# Fitting a nanobody to a plant GST C-terminal domain

How does a small protein hold on to a largely helical surface where oily side chains lie beside polar and charged ones? Every group it buries must give up water and find suitable company instead. Our target is a GST C-terminal domain-containing protein from Ericales, possibly just one domain of it, and our binder is a nanobody.

Target sequence: MSLFFMLSFSVTFLQNTVFAPVLRIQPNPHVAAEAEKILSSSLEKIETFWLKENEQFLLGNTQPSMADLSLVCEIMQLEVLDEEDRNRILGPHKKVQQWIEDTKLATRPHFEEIHRLLFEVKANLQEQRLLGANTETESGL

Starting nanobody: QVQLQESGGGLVQPGGSLRLSCAASGTDIEAGVMGWYRQAPGKERELVASIALYGMTFYAESVEGRFTISRDNVKNTLYLQMNSLKPEDTAMYYCRDYLKGSWGQGTQVTVSS

A model of the two together, with the target as the first chain:
């Protein structure tokens, strides 16, 4: 389950929704929509089958395992999305959101350490979006 | 205060090779979206190659298979390996940090017999 996510669908979705527009390369909206569909289905399965009732971590554990860390790290890649897209995909999954927060708290400071690059990319993308908010295009390149 | 400094340009014969470098400061190129552009005389500046997070690369059709973009995150340096050079590759080559909106000063590549 988690390896399938980490290598295929998160990267495919981000390539077509975040990085292709930055590079002004034609995104493939059909590929992006299919990847989003698989991401959303997988979030639902985690929430429904692996975090059911009041379980804090996968398999009913009181501490996160490698399964928790692997899946949470994959979902954290969605941090590079703009707020609207992230809310659309992750917003419906309140148990997943709580699970991510619980995993973050349980693994401090390692969670912040392993995501340092991701948050730097996020900050750079936010800065680029503010520069582009003038609706000015780079004509004359 | 992002600074990008290109080097490695020069005069080369058709079929030759060059490696361009772009030394970066004031930005972490591993966390960036980095690229090479070129501008031939009388033409618009065009994207040659780019590299982003997760090792995602894009190449202009005209250079695919001949050029390779890479980066050394320890040296904070972007590279463009240019093989099988053609006269139409003659241009000023520019390094760009897309997310910071920054450009280098350029390095001239001239391919001529």
């Amino acid at each position: 389950m988690s390896l399938f996510f980490m290598l295929s669908f998160s990267v495919t979705f981000l390539q077509n929704t975040v990085f292709a527009p930055v590079l002004r390369i034609q995104p493939n909206p059909h590929v992006a929509a299919e990847a989003e569909k698989i991401l959303s289905s997988s979030l639902e399965k985690i929430e429904t089958f692996w975090l059911k009732e009041n379980e804090q971590f996968l398999l009913g554990n009181t501490q996160p395992s490698m399964a928790d860390l692997s899946l949470v790290c994959e979902i954290m890649q969605l941090e590079v999305l703009d707020e609207e897209d992230r809310n659309r995909i992750l917003g419906p999954h309140k148990k997943v959101q709580q699970w991510i927060e619980d995993t973050k708290l349980a693994t401090r400071p390692h969670f912040e350490e392993i995501h340092r690059l991701l948050f730097e990319v996020k900050a750079n993308l936010q800065e680029q979006r503010l520069l582009g908010a003038n609706t000015e295009t780079e004509s004359g390149l | 205060q992002v600074q990008l400094q290109e080097s490695g340009g020069g005069l080369v014969q058709p079929g030759g090779s060059l490696r361009l470098s772009c030394a970066a400061s004031g930005t972490d190129i591993e966390a960036g979206v980095m690229g090479w552009y070129r501008q031939a005389p009388g033409k618009e500046r065009e994207l040659v190659a780019s590299i982003a997070l997760y090792g995602m690369t894009f190449y202009a059709e005209s250079v695919e298979g001949r050029f390779t973009i890479s980066r050394d995150n320890v040296k904070n340096t972007l590279y463009l390996q240019m093989n099988s050079l053609k006269p139409e590759d003659t241009a000023m080559y520019y390094c760009r940090d897309y997310l910071k909106g920054s450009w280098g000063q350029g390095t001239q590549v001239t391919v001529s017999s």

All structures and outcomes here come from computation, with no affinity measured. Numbering runs sequentially along each chain, not by an antibody scheme. Each step makes one substitution in the working design, the best nanobody so far, and is judged against it.

## Step 1: Tyr54Ser

Is the Tyr54Ser variant a stronger or weaker binder than the working design?

Prediction: Far weaker. In the nanobody's CDR2 loop, Tyr54 rests against target Leu14 and Gln77. With serine, no reliable bound arrangement emerges, probably because so short a side chain cannot cover the same surface.

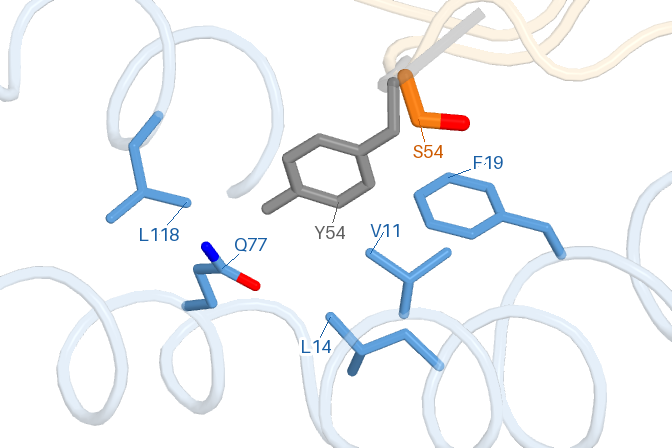
Tyr54Ser laid onto the earlier pose, with the old side chain gray, the new one orange, and target residues including Leu14 and Gln77 blue. In every panel, a dashed line is a polar contact in that particular model; the discussion ignores those that don't recur across predictions.

## Step 2: Leu53Asn

Is it true that Leu53Asn would leave binding unaffected?

Prediction: No, binding drops sharply. Leu53, also in CDR2, touches target Leu117 and Val121, and the variant finds no convincing placement. Asparagine is similar in size, but its amide needs hydrogen bonds that these hydrocarbon neighbours cannot offer.

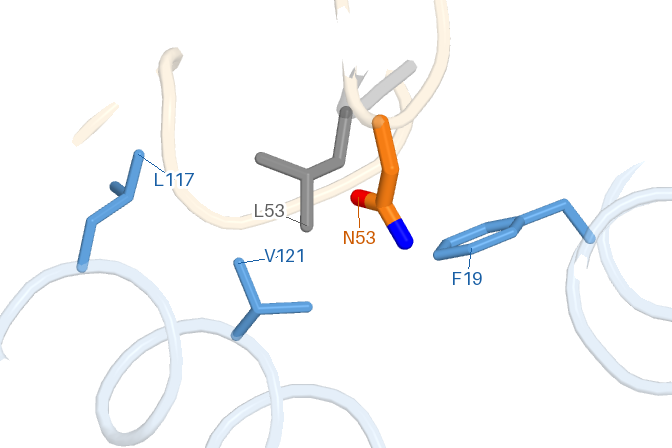
Leu53Asn laid onto the earlier pose, beside target Phe19, Leu117 and Val121.

## Step 3: Tyr98Phe

Does Tyr98Phe sacrifice binding strength?

Prediction: No, strength improves. In CDR3, Tyr98 contacts target Leu23, whereas phenylalanine reaches both Leu23 and Val22. Dropping the hydroxyl plausibly lets the ring settle more comfortably on this nonpolar patch. Phe98 joins the working design.

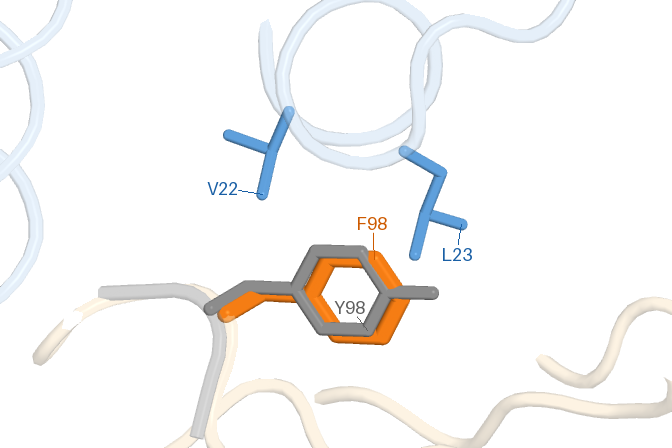
Tyr98Phe with target Val22 and Leu23.

## Step 4: Glu30Arg

With Glu30Arg, does the nanobody become less sticky toward the target?

Prediction: Yes, less sticky. Both side chains lean on target Leu117 from CDR1, but arginine brings a positive charge close to target Arg116. Repulsion may contribute to the loss.

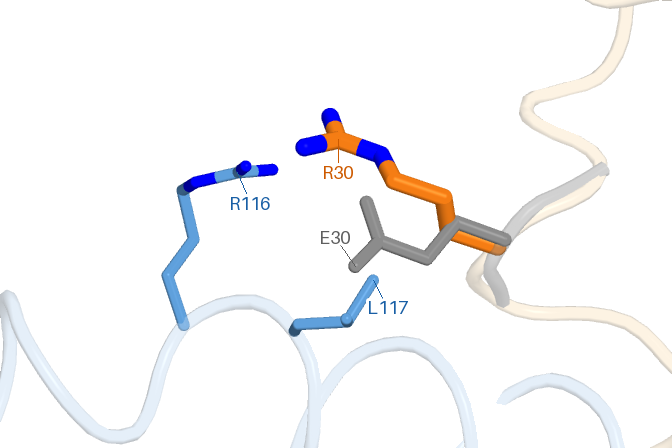
Glu30Arg with target Arg116 and Leu117.

## Step 5: Phe58Tyr

Does Phe58Tyr make a stronger or weaker binder?

Prediction: Neither, it is about on par. Either ring at this CDR2 position meets Ile25, in a target loop. The added hydroxyl seems tolerated without contributing, and Phe58 stays.

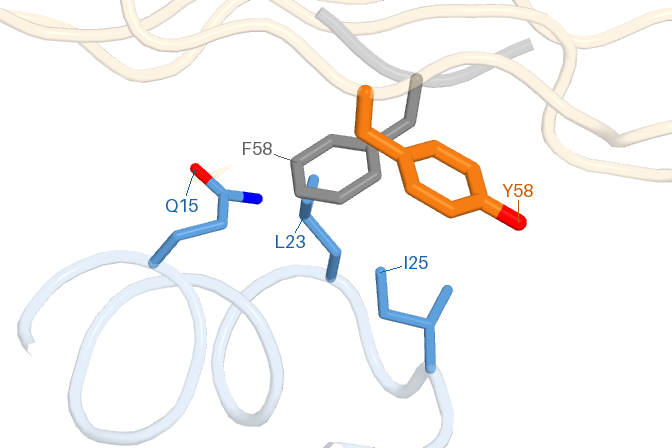
Phe58Tyr with target Gln15, Leu23 and Ile25.

## Step 6: Ala52Pro

Would Ala52Pro leave binding untouched?

Prediction: No, binding falls steeply. Ala52 sits against target Phe19, and with proline the complex cannot be modelled confidently. Proline restricts the backbone and removes its amide hydrogen, which could distort CDR2.

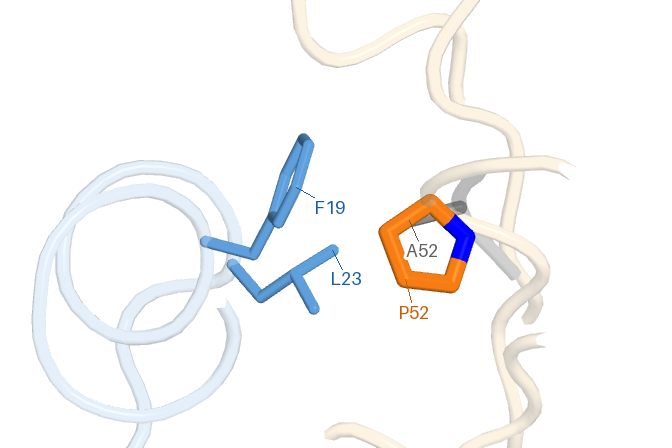
Ala52Pro with target Phe19 and Leu23.

## Step 7: Glu30Asn

Does Glu30Asn cost binding strength?

Prediction: Yes, strength is sacrificed. Asparagine keeps the contact with target Leu117, so the contacts alone do not explain this. Since neutral and positive replacements both lose, glutamate's negative charge may help in the neighbourhood of target Arg116.

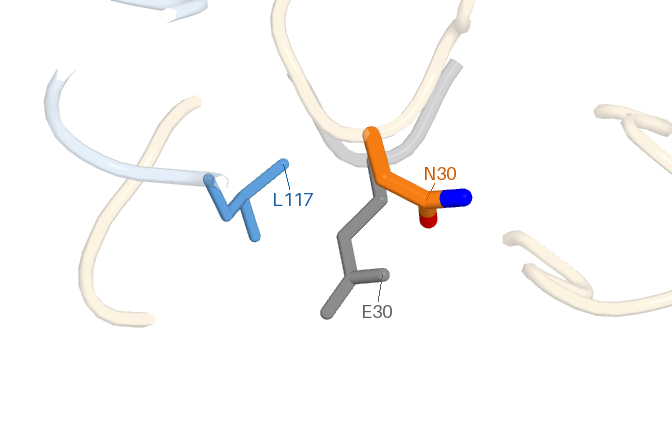
Glu30Asn with target Leu117.

## Step 8: Ala31Gly

Does Ala31Gly make the nanobody less sticky?

Prediction: Yes, much less. Ala31 in CDR1 touches target Glu120, and its backbone hydrogen-bonds to target Asn124. The glycine variant has no dependable pose. Losing the methyl group may both remove packing and loosen the backbone that makes this bond.

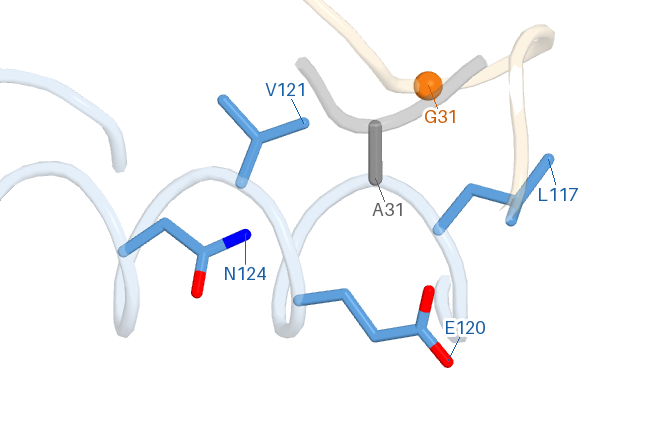
Ala31Gly with target Leu117, Glu120, Val121 and Asn124.

## Step 9: Ala31Val

Is the Ala31Val variant stronger or weaker than the working design?

Prediction: Weaker. Valine reaches target Leu117 and Val121, but gives up the Glu120 contact and the backbone bond to Asn124. Nanobody Lys100 also loses its hydrogen bond to that asparagine. With glycine apparently too little and valine too much, alanine looks well sized here.

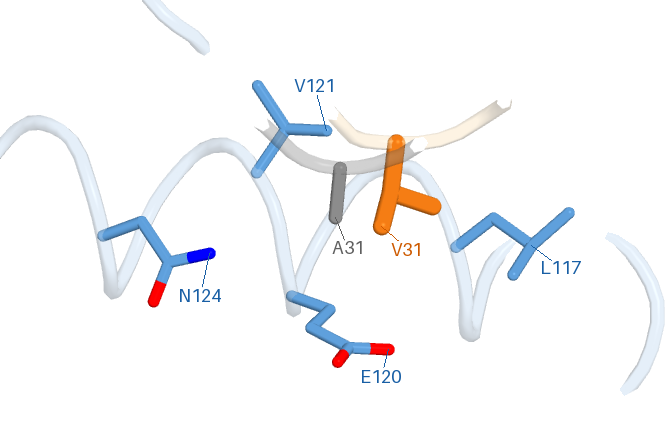
Ala31Val with target Leu117, Glu120, Val121 and Asn124.

## Step 10: Asp28Glu

Is it true that Asp28Glu would make no difference to binding?

Prediction: No, binding drops. Asp28 in CDR1 lies near the like charge of target Glu120, while the longer glutamate forms a salt bridge with target Arg116. However, nanobody Leu99 loses touch with target Gln128. An exposed salt bridge is often worth little, and this one may not repay the disturbance.

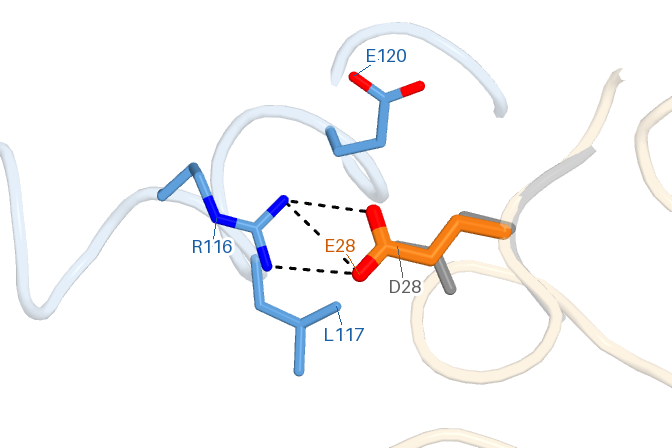
Asp28Glu with target Arg116, Leu117 and Glu120.

## Step 11: Asp28Ile

Does Asp28Ile give up binding strength?

Prediction: Yes, strength is lost. Isoleucine removes the like-charge pairing and rests on target Glu120, but the whole nanobody shifts. Its Tyr54 gains contact with target Phe19 and a hydrogen bond to Gln77, its Met56 trades target Val11 for Ala20, and its Ser50 leaves target Leu23. These mixed changes offer no single cause, and Asp28 stays.

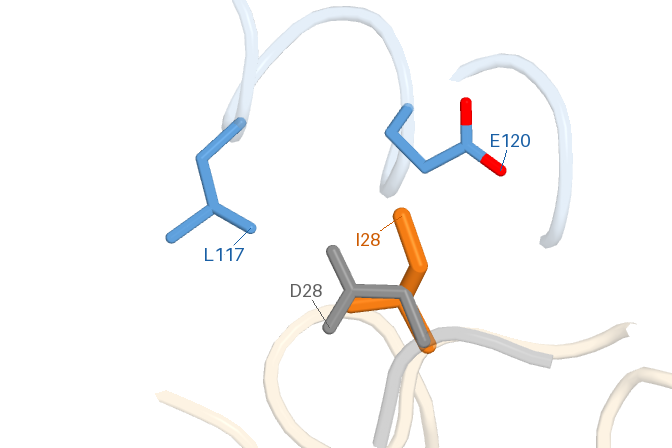
Asp28Ile with target Leu117 and Glu120.

## Step 12: Val33Gly

With Val33Gly, does the nanobody lose stickiness?

Prediction: Yes, a great deal. From CDR1, Val33 nestles against target Phe19, Val22 and Leu23. Glycine yields no credible complex, presumably because it leaves a hollow against that hydrophobic cluster.

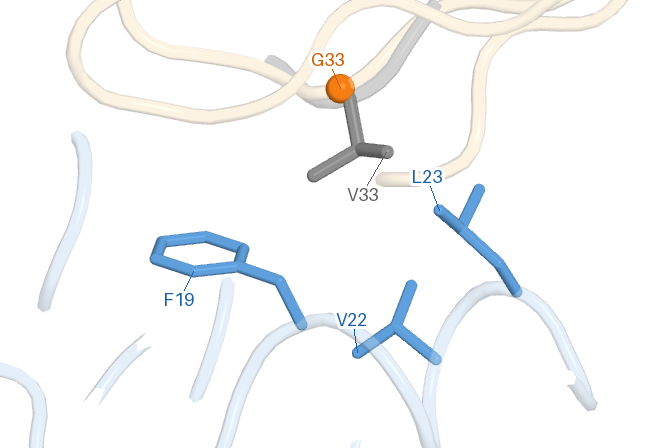
Val33Gly laid onto the earlier pose, beside target Phe19, Val22 and Leu23.

## Step 13: Leu99Ala

Does Leu99Ala strengthen or weaken binding?

Prediction: It weakens it greatly. Leu99 in CDR3 spans two stretches of target helix, touching Val22 on one and Asn124, Leu125 and Gln128 on the other. Alanine is nonpolar but probably too short to bridge them, and the variant's placement becomes uncertain.

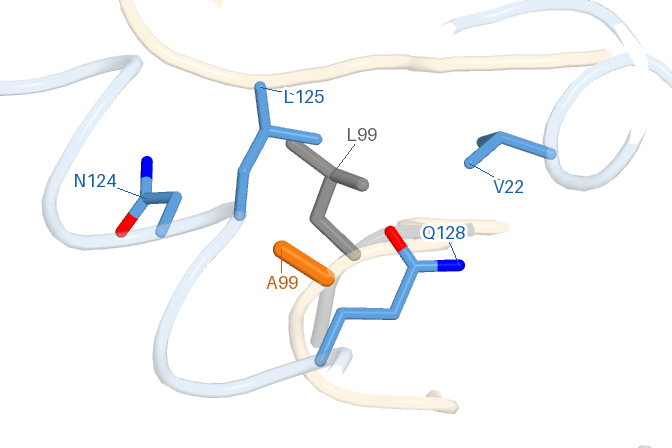
Leu99Ala with target Val22, Asn124, Leu125 and Gln128.

## Step 14: Leu53Gly

Would binding be unaffected by Leu53Gly?

Prediction: No, it drops heavily. Glycine has no side chain to lay against target Leu117 and Val121, and no trustworthy pose results. Taken with asparagine, this suggests that the position needs nonpolar bulk.

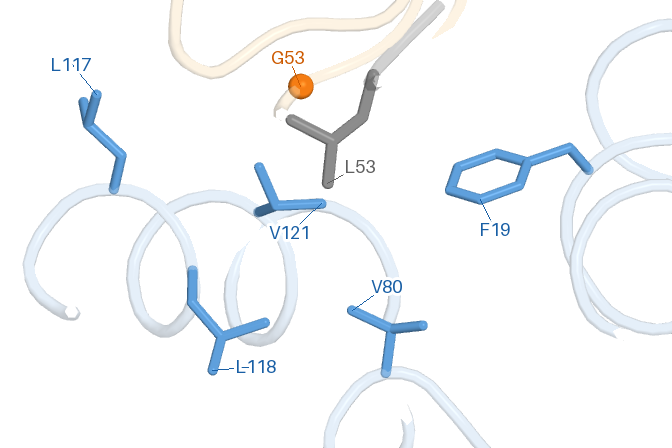
Leu53Gly with target Phe19, Val80, Leu117, Leu118 and Val121.

## Step 15: Leu53Phe

Does Leu53Phe sacrifice binding strength?

Prediction: No, strength improves. Phenylalanine keeps target Val121 and exchanges Leu117 for Val80 and Leu125, so the larger ring appears to fill this hydrophobic space better. Nanobody Ser50 gains target Phe19, Tyr54 gains target Val80, and the Thr57 backbone hydrogen-bonds to target Gln15, although Val33 lets go of target Leu23. Phe53 joins Phe98 in the working design.

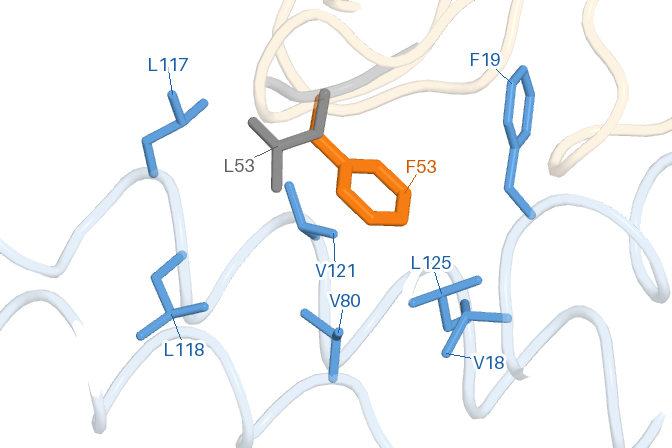
Leu53Phe among target residues including Val80, Leu117, Val121 and Leu125.

## Step 16: Phe58His

Is the nanobody less sticky with Phe58His?

Prediction: Yes, less sticky. Phe58 now touches target Phe19, Leu23 and Ile25, and so does histidine, but its smaller, more polar ring probably suits them less well. Nanobody Phe53 also trades target Val80 for Val18, and the Thr57 backbone bond to target Gln15 disappears.

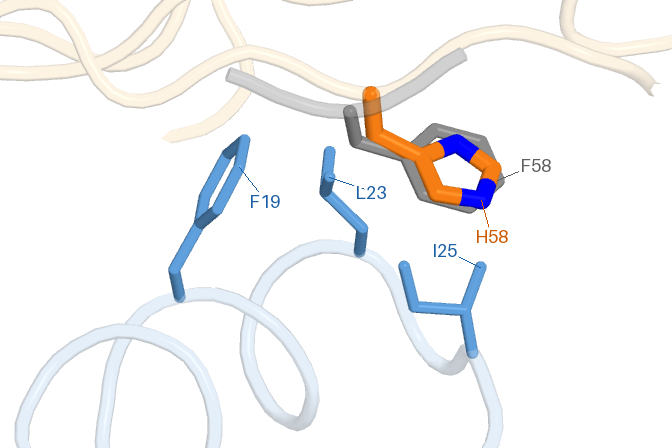
Phe58His with target Phe19, Leu23 and Ile25.

## Step 17: Leu99Ser

Is the Leu99Ser variant a stronger or weaker binder?

Prediction: Far weaker. Leucine's contacts with target Val22, Asn124, Leu125 and Gln128 give way to no well-defined complex. Serine could in principle hydrogen-bond to the amides, but it shares alanine's shortness, the likely problem for both.

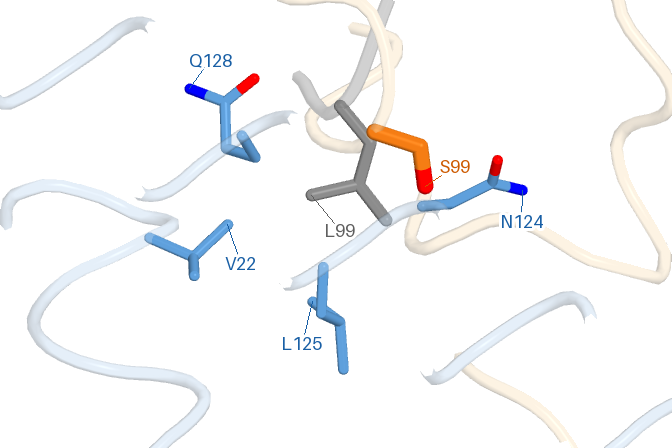
Leu99Ser with target Val22, Asn124, Leu125 and Gln128.

## Step 18: Thr57Met

Is it true that Thr57Met would leave binding unaffected?

Prediction: Yes, essentially unaffected. This CDR2 residue hydrogen-bonds to target Gln15 through its backbone, which methionine does too. The side chain seems to matter little, and Thr57 stays.

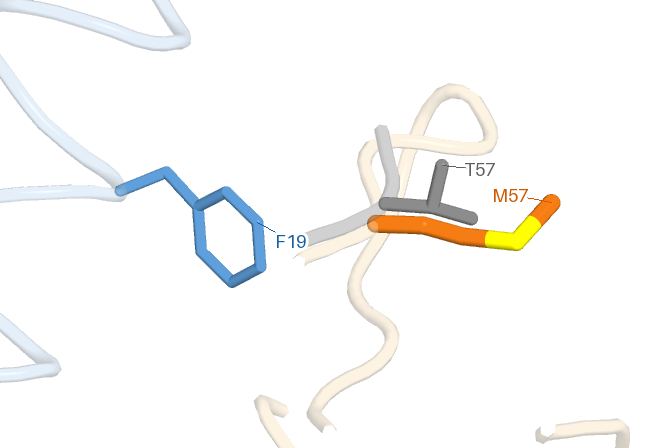
Thr57Met with target Phe19.

## What does this target want?

The best design carries Leu53Phe and Tyr98Phe. It is predicted to bind far better than the starting nanobody, though its modelled interface is only moderately certain.

Final nanobody: QVQLQESGGGLVQPGGSLRLSCAASGTDIEAGVMGWYRQAPGKERELVASIAFYGMTFYAESVEGRFTISRDNVKNTLYLQMNSLKPEDTAMYYCRDFLKGSWGQGTQVTVSS

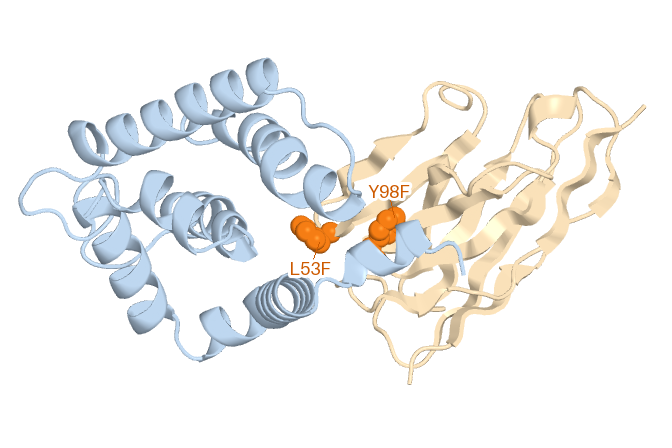
The whole final complex, with the target pale blue, the nanobody pale orange, and the side chains that differ from the start as orange spheres.

The predictions favor covering the target's hydrophobic surface with well-fitted nonpolar side chains. Nanobody Phe53 serves target Val80, Val121 and Leu125, while Val33 and Phe98 share the patch formed by target Phe19, Val22 and Leu23. Position 99 calls for leucine's reach, position 54 for tyrosine's large ring, and position 58 for phenylalanine or, as tested before Phe53 arrived, tyrosine.

Around these, they favor keeping alanine at nanobody positions 31 and 52, and the acidic Asp28 and Glu30. The final model also retains hydrogen bonds from the Ala31 backbone and Lys100 to target Asn124, a salt bridge from Lys100 to target Glu127, and a backbone bond from Thr57 to target Gln15.

They disfavor shrinking the hydrophobic anchors or making them markedly polar, putting proline at 52, and changing the size of residue 31. Nor do they reward every apparent repair of charge: a new salt bridge or a removed repulsion has to be weighed against what moves elsewhere.